# Designing a minibinder for a bacterial Nudix hydrolase domain

The target is a bacterial protein containing a Nudix hydrolase domain, and the sequence used here may be just one domain of it. The binding site is made of loops and nearby strands, with a mix of charged, polar and aromatic side chains. The binder is a miniprotein of 71 residues. All structures and binding effects described here come from computation, not from experiment.

Target sequence: MVSMEKRTRQYCHFCASPLENRHVQGRRRLYCPGCRTPIYENPVPAACVVLIDGHDQILLVKRRVPPKQGMWCLPGGFVECGETPEQAALRELREETGLTGRVNTLIGATTSPGTLYDSILLIGYLVSRYRGTARAGDDAAEVDFFDTGDLPPIAFESHLSFIRLYFSTLATESTPI

Starting binder sequence: MVLFRGTLAEAEAVAALINDIDDDDDDEEAWGDVPRLKRTGPGRYAVVLGRTDEPTPRALRVRRRLRERLR

The two are predicted to dock like this:
Amino acid sequence: MVSMEKRTRQYCHFCASPLENRHVQGRRRLYCPGCRTPIYENPVPAACVVLIDGHDQILLVKRRVPPKQGMWCLPGGFVECGETPEQAALRELREETGLTGRVNTLIGATTSPGTLYDSILLIGYLVSRYRGTARAGDDAAEVDFFDTGDLPPIAFESHLSFIRLYFSTLATESTPI
Amino acid sequence: MVLFRGTLAEAEAVAALINDIDDDDDDEEAWGDVPRLKRTGPGRYAVVLGRTDEPTPRALRVRRRLRERLR
């Protein structure tokens, strides 16, 4: 179990009927008998940026708040309604670091555990074109560029995975030494 | 290369000048090599451009224009 007790949904959000566990499409799922529909539990979407400077350093932000306060991570955050994951990544980049960027390409997508029962669907983007002044925003304690050979401890395994995936891609095309 | 040292407010103003100097017609040089503010002590900041110890032609041009603007 996580640091908090695992929460289970007990009542339907729409009709307040007590939820049941039923066999649906080959799996046991929460089901609302009042609405006559399964209840699906989906990961929460988030987006982040691997931003590379002209010397193959990676931009990181130091977290100001829990979880992992004081550790370094990629710029990023949750995707809000009304925006694409790309828009969310660039918005978070600007908010946390002062930089306005343009997405070069999608690095990938993965899931990771959340803080409660939720999991996070994290989408990572490469940004190699950007403008502005790199400075920690109000939500970050610090911002800096790090040599890929000398990264600080990274707060989240998913972020480290995107960093590694990017450099794996360089190894198949052309690799800075 | 360190282009300026001072207080946070001064460093922010200098960084804005650097970006203004480089917002001209050549988008390629203006993307990706941004000024960075690095804390060097209590209330003290450096404005850094580029990553290497050796100055680039762009960094030297920016330094010259900054000296003219800050007189």

At the start, the binder's first two helices, a loop and its second strand lie along target residues R129 to R135, and a later loop reaches target H55 and Q57. Each mutant is made from, and compared with, the best design so far, called the working design. Substitutions are always in the binder.

## The strand edge and the first helix

What does P35Y/K38P do to the second strand and the loop leading into it? The mutant is predicted to bind much more weakly and is set aside. Binder P35 rests against target T133 and forms a backbone hydrogen bond with A134, while binder K38 forms a salt bridge with target D144. The mutant cannot be placed reliably on the target. Proline at 38 removes both a charge and a backbone NH, and tyrosine at 35 adds bulk and frees the backbone, so either could be responsible.

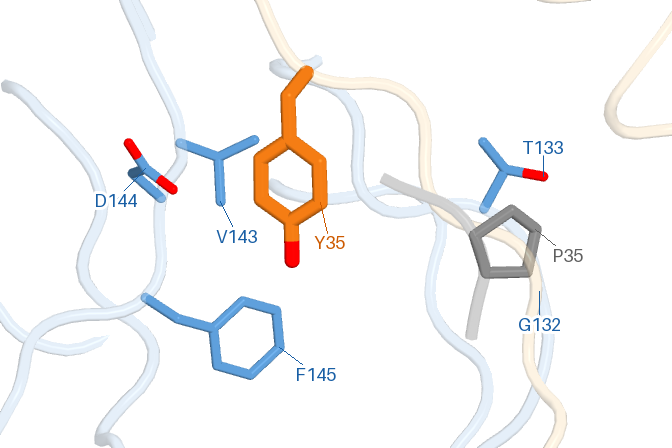
P35Y, with the mutant laid onto the earlier design's pose near target T133, D144 and F145; the old side chain is gray, the new one orange and the target's residues blue. Throughout, dashed lines are the polar contacts of just the one model drawn; a bond that most other predictions lack is treated as absent in the text.

How does E12Y fare in the first helix? Predicted binding is about the same, so E12 stays. The glutamate lies against target R135 and forms a salt bridge with it. Tyrosine gives up the charge but still touches and hydrogen-bonds to that arginine, and binder R36 gains a salt bridge with target D144. A negative charge at 12 seems to be optional.

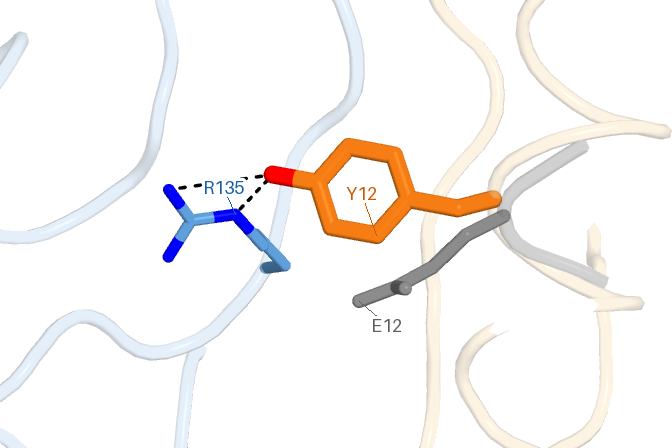
E12Y beside target R135.

Does D24E, which lengthens an acidic side chain in the first helix by one carbon, matter? It is predicted to improve binding greatly, and the mutant becomes the working design. Neither residue keeps a steady contact with the target. The gains are elsewhere: the backbone of binder N19 hydrogen-bonds to target R131, and binder A30 comes against the same arginine. Glutamate generally suits helices better than aspartate, so it may steady this acidic stretch, although the contacts do not establish that.

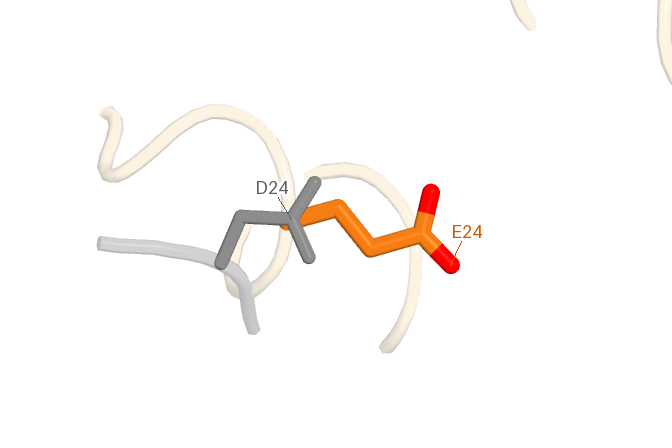
D24E, with no target residue close enough to be drawn.

What follows from A15L in the same helix? This mutant is predicted to bind far more weakly, and alanine is kept. Both side chains touch target T133, but with leucine binder N19 loses its hydrogen bond to the backbone of target G132. Binder R36 also trades contact with target A134 for a hydrogen bond to Q57. The larger side chain probably props the helix away from a surface it needs to approach closely.

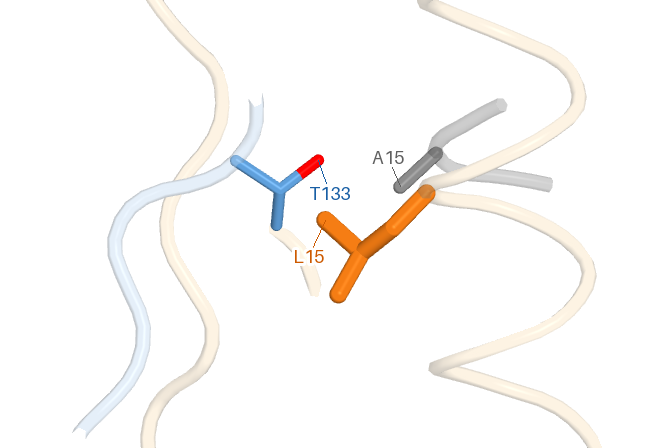
A15L beside target T133.

What about E12R/P35S, in the first helix and the loop before the second strand? A large loss of binding is predicted, and the pair is dropped. The mutant has no dependable bound arrangement, so its contacts cannot be read. Arginine at 12 replaces a salt bridge partner of target R135 with a like charge, and serine at 35 removes the ring that sits against target T133. Their effects cannot be separated here.

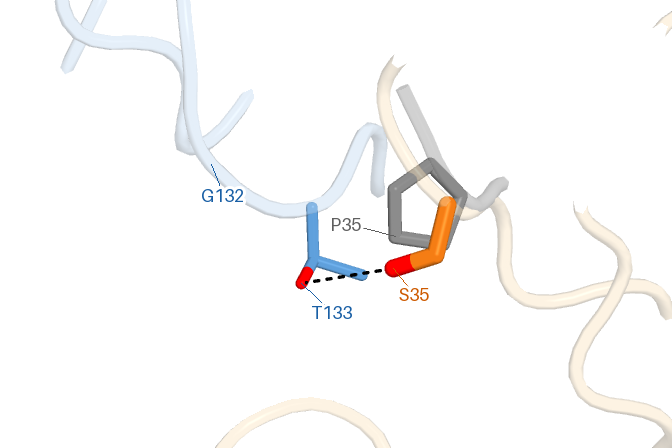
P35S near target G132 and T133.

How does the binder respond to R36S/R51E, in the second strand and the later loop? It is predicted to bind much more weakly, so both arginines remain. In the working design, R36 lies against target A134 and F145, and R51 forms a salt bridge with target D147. The mutant's position on the target is uncertain. Serine offers little surface and glutamate could repel D147, but neither explanation is tested alone.

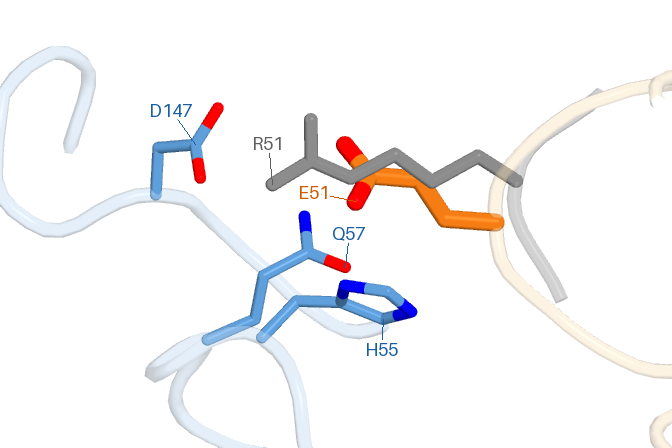
R51E near target H55, Q57 and D147.

What does P35V do by itself? It is predicted to impair binding severely and is not kept. Again no reliable complex emerges, and this time a single substitution is responsible. Valine is nonpolar and close to proline in size, so those properties are apparently not enough. Proline's ring may hold the backbone in the shape needed to meet target T133 and A134.

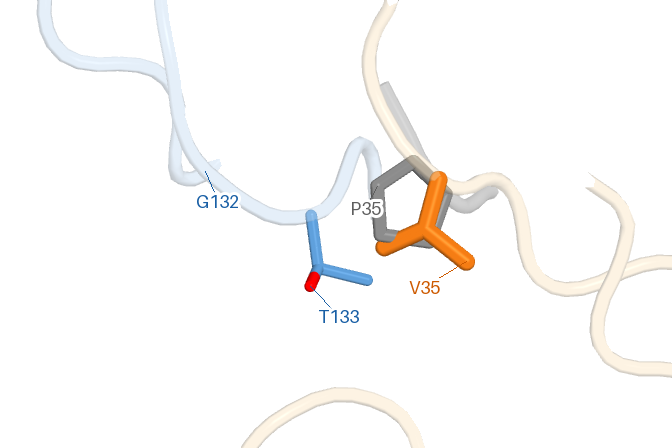
P35V near target G132 and T133.

## The second helix and its surroundings

What comes of W31L/R36M, in the second helix and second strand? Predicted binding hardly changes, and the working design stays as it is. Binder W31 lies across target R129, Y130 and R131, whereas leucine meets G54 and makes a backbone hydrogen bond with it. Methionine keeps the contacts of R36 with target A134 and F145 and also touches D144. Binder L8 reaches target R135, but the N19 and A30 contacts with target R131 disappear, as does a backbone bond from binder G32 to target Y130. A long side chain may matter more than charge at 36, though the two substitutions could be offsetting each other.

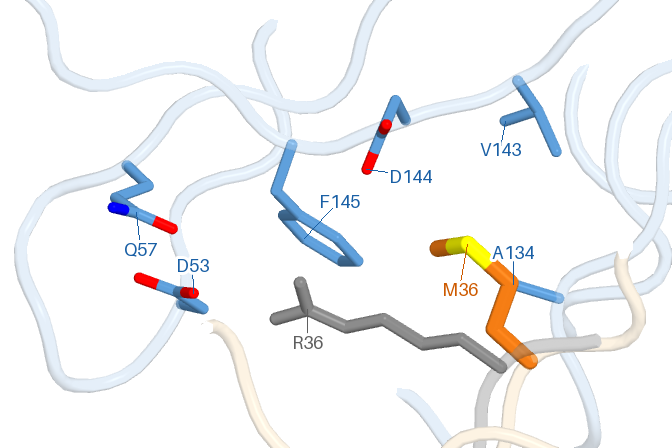
R36M among target residues including A134, D144 and F145.

What happens when G32N adds a side chain to the second helix? The mutant is predicted to bind more tightly and is carried forward, together with D24E. Glycine hydrogen-bonds through its backbone to target G54 and Y130. Asparagine gives up the G54 bond but keeps those to Y130, lies against that tyrosine and uses its amide to reach the backbones of target S128 and Y130. A small polar group seems well suited to this exposed backbone, and the gain comes despite the loss of the salt bridge between binder E12 and target R135.

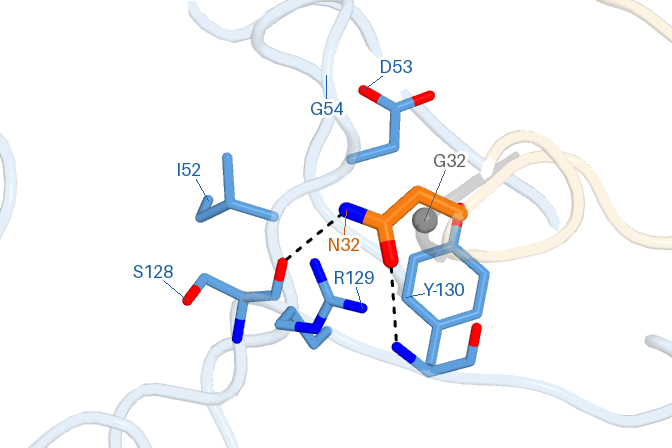
G32N near target G54, S128 and Y130.

How does P35I compare in the loop that follows? Binding is predicted to be far weaker, so proline stays. Isoleucine still touches target T133, keeps the backbone bond with A134 and adds one with G132. Around it, however, binder N19 loses its bond to target G132, N32 loses one to target Y130, and R36 leaves target A134. As with valine, a branched side chain without the ring may disturb the fit of the whole segment.

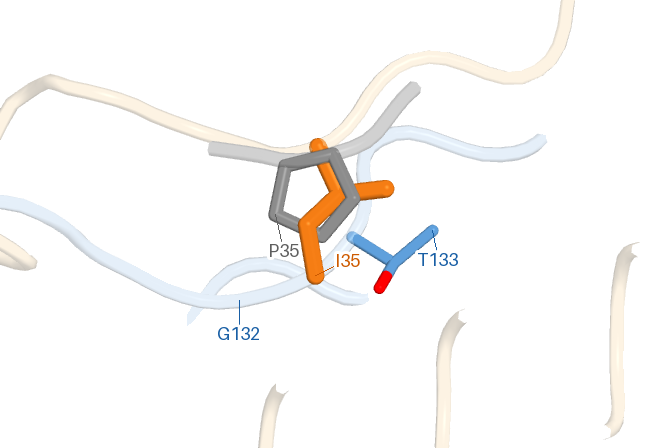
P35I near target G132 and T133.

And A30V, in the second helix? It is predicted to impair binding sharply and is left behind. Valine touches target R131 just as alanine does, yet binder N19 loses its hydrogen bond and close contact with target G132. The extra bulk, or valine's poorer fit in a helix, may shift the neighbouring structure.

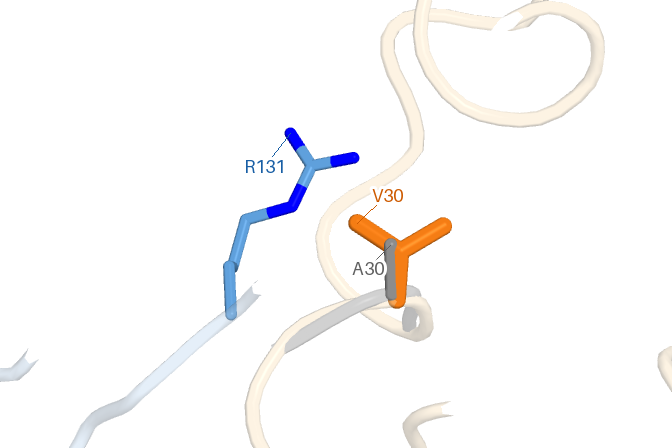
A30V beside target R131.

What does N19H change in the first helix? The mutant is predicted to bind about as well, and asparagine is retained. Histidine preserves the hydrogen bonds to target T133 and the G132 backbone, and also bonds to R131. Elsewhere, binder L8 and E12 engage target R135 and binder D33 bonds to target H55, while binder E28 and W31 lose target R129 and R102, respectively. Either polar side chain appears able to serve at 19.

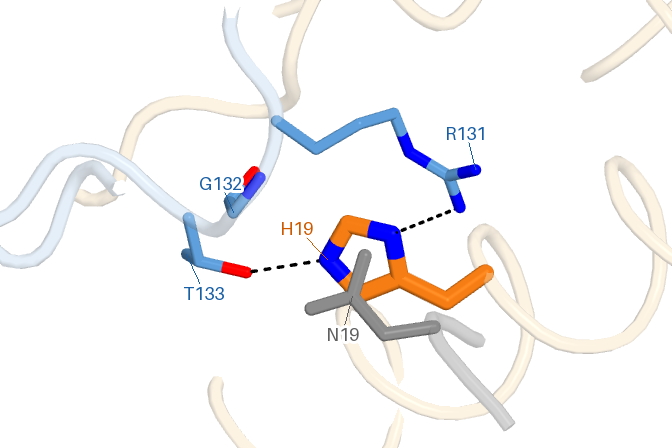
N19H near target R131, G132 and T133.

What is the effect of N32H in the second helix? Weaker binding is predicted, so N32 remains. Histidine still reaches the backbone of target S128 and gains a backbone bond with G54, but it no longer lies against Y130 and keeps only part of asparagine's hydrogen bonding to it. New contacts from binder L8 and E12 to target R135, and from the W31 backbone to Y130, evidently do not compensate. A poorer fit of the side chain against Y130 is a plausible cause.

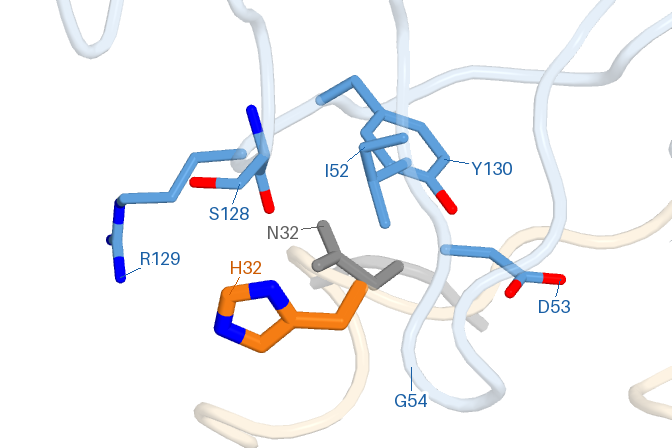
N32H near target G54, S128 and Y130.

Where does D22A/W31Y, with a substitution in each of the first two helices, lead? The pair is predicted to improve binding and joins D24E/G32N in the working design. Position 22 only grazes target R131, before and after. Tyrosine at 31 keeps tryptophan's contacts with target R129 and R131, leaves R102, and meets Y130 through a backbone hydrogen bond. Binder D33 now engages target H55, and E12 regains its salt bridge with target R135. In exchange, binder N19 sits less closely against target G132, and N32 loses its bond to S128 and one to Y130. The smaller ring may let the helix settle differently, or alanine may stabilize the first helix; neither can be credited alone.

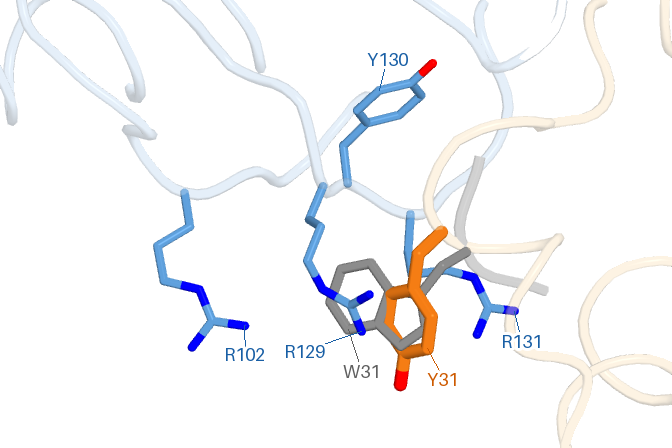
W31Y near target R102, R129, Y130 and R131.

## The surface around target G54 and H55

What does R51K do in the later loop? Predicted binding is essentially unchanged, and arginine is kept. R51 lies against target H55 and Q57, hydrogen-bonds to the H55 backbone and forms a salt bridge with D147. Lysine retains only contact with H55. The arginine's extra interactions may therefore be worth less than they appear.

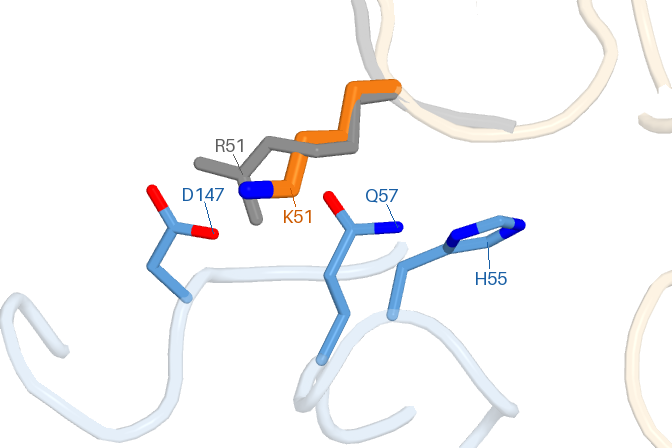
R51K near target H55, Q57 and D147.

How does N32Y fare in the second helix? It makes little difference to predicted binding and is not adopted. By now N32 sits against target D53 and Y130, with its backbone bonded to G54 and Y130. Tyrosine keeps all of this and lies against G54 as well, while binder D33 loses close contact with target H55. There is evidently room for a ring here, so size alone is unlikely to explain the histidine result, although that came in a different working design.

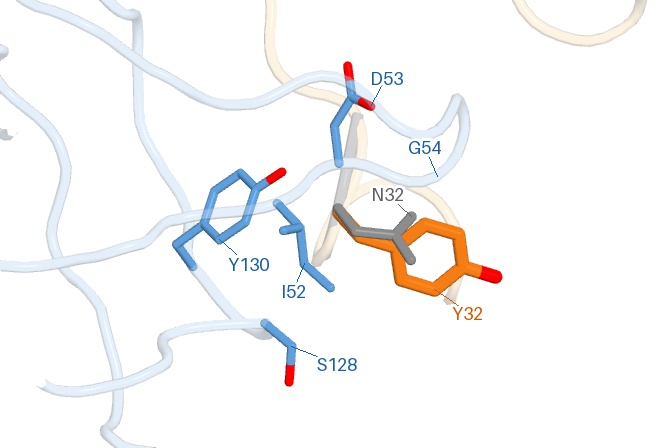
N32Y near target D53, G54 and Y130.

What results from G50R in the later loop? The mutant is predicted to bind more weakly, so glycine stays. The G50 backbone hydrogen-bonds to target Q57, whereas arginine touches and bonds to H55. Binder N32 shifts from target D53 and G54 toward the backbones of S128 and Y130, and binder Y31 loses its backbone bond with Y130. The loop may need glycine's flexibility or small size to reach Q57.

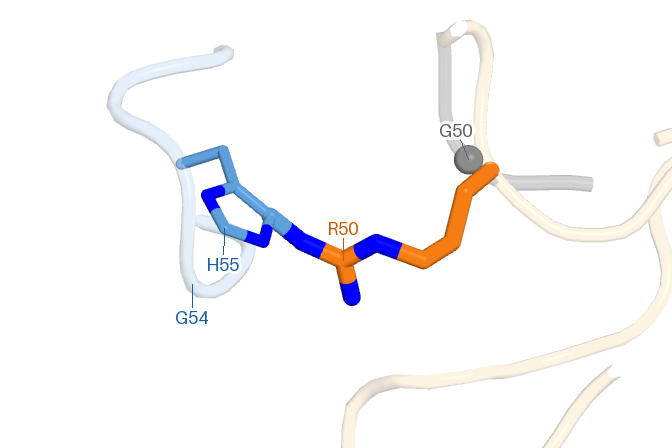
G50R near target G54 and H55.

## The whole interface

The best design overall carries D22A/D24E/W31Y/G32N. It is predicted to bind much more tightly than the starting design, and its modelled interface is a confident one.

Final binder sequence: MVLFRGTLAEAEAVAALINDIADEDDDEEAYNDVPRLKRTGPGRYAVVLGRTDEPTPRALRVRRRLRERLR

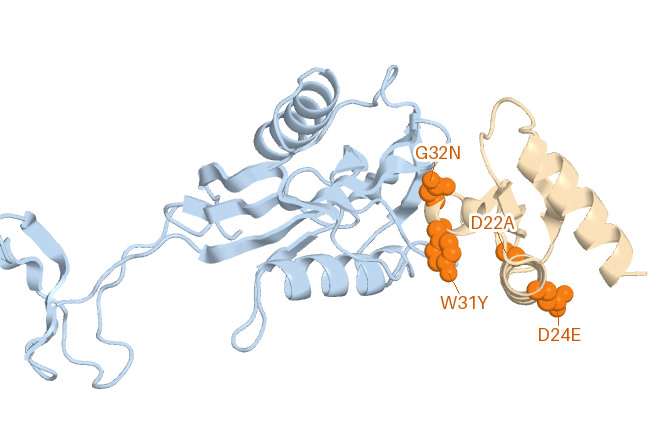
The final complex, with the target in pale blue, the binder in pale orange and the side chains that differ from the start as orange spheres.

The predictions favor a binder that follows the target's backbone closely from Y130 to A134. Binder residues 31 and 32 hydrogen-bond to Y130, V34 supplies nonpolar contact with L99, Y130 and F145, and the backbones of P35 and L37 pair with A134. Proline is preferred at 35, where every mutant with a replacement is predicted to bind far more weakly.

In the helices, the predictions favor alanine at 15 and 30 and a hydrogen-bonding side chain, asparagine or histidine, at 19. A15L, A30V and P35I all lose the bond from N19 to target G132, which suggests it is worth protecting. Glutamate is favored at 24 despite making no steady contact, as is tyrosine at 31 together with alanine at 22. Asparagine or tyrosine suits 32, a long side chain appears to suit 36, and glycine is preferred at 50.

Around this core, acidic binder residues E12, D23 and E28 face target R135, R131 and R129, while basic R36, K38 and R51 face target D144 and D147. Some of these salt bridges look dispensable, but both mutants containing a charge reversal fare badly, each with a second substitution. The predictions argue against such reversals, against replacing P35 and against added bulk where the helices approach R131 and T133.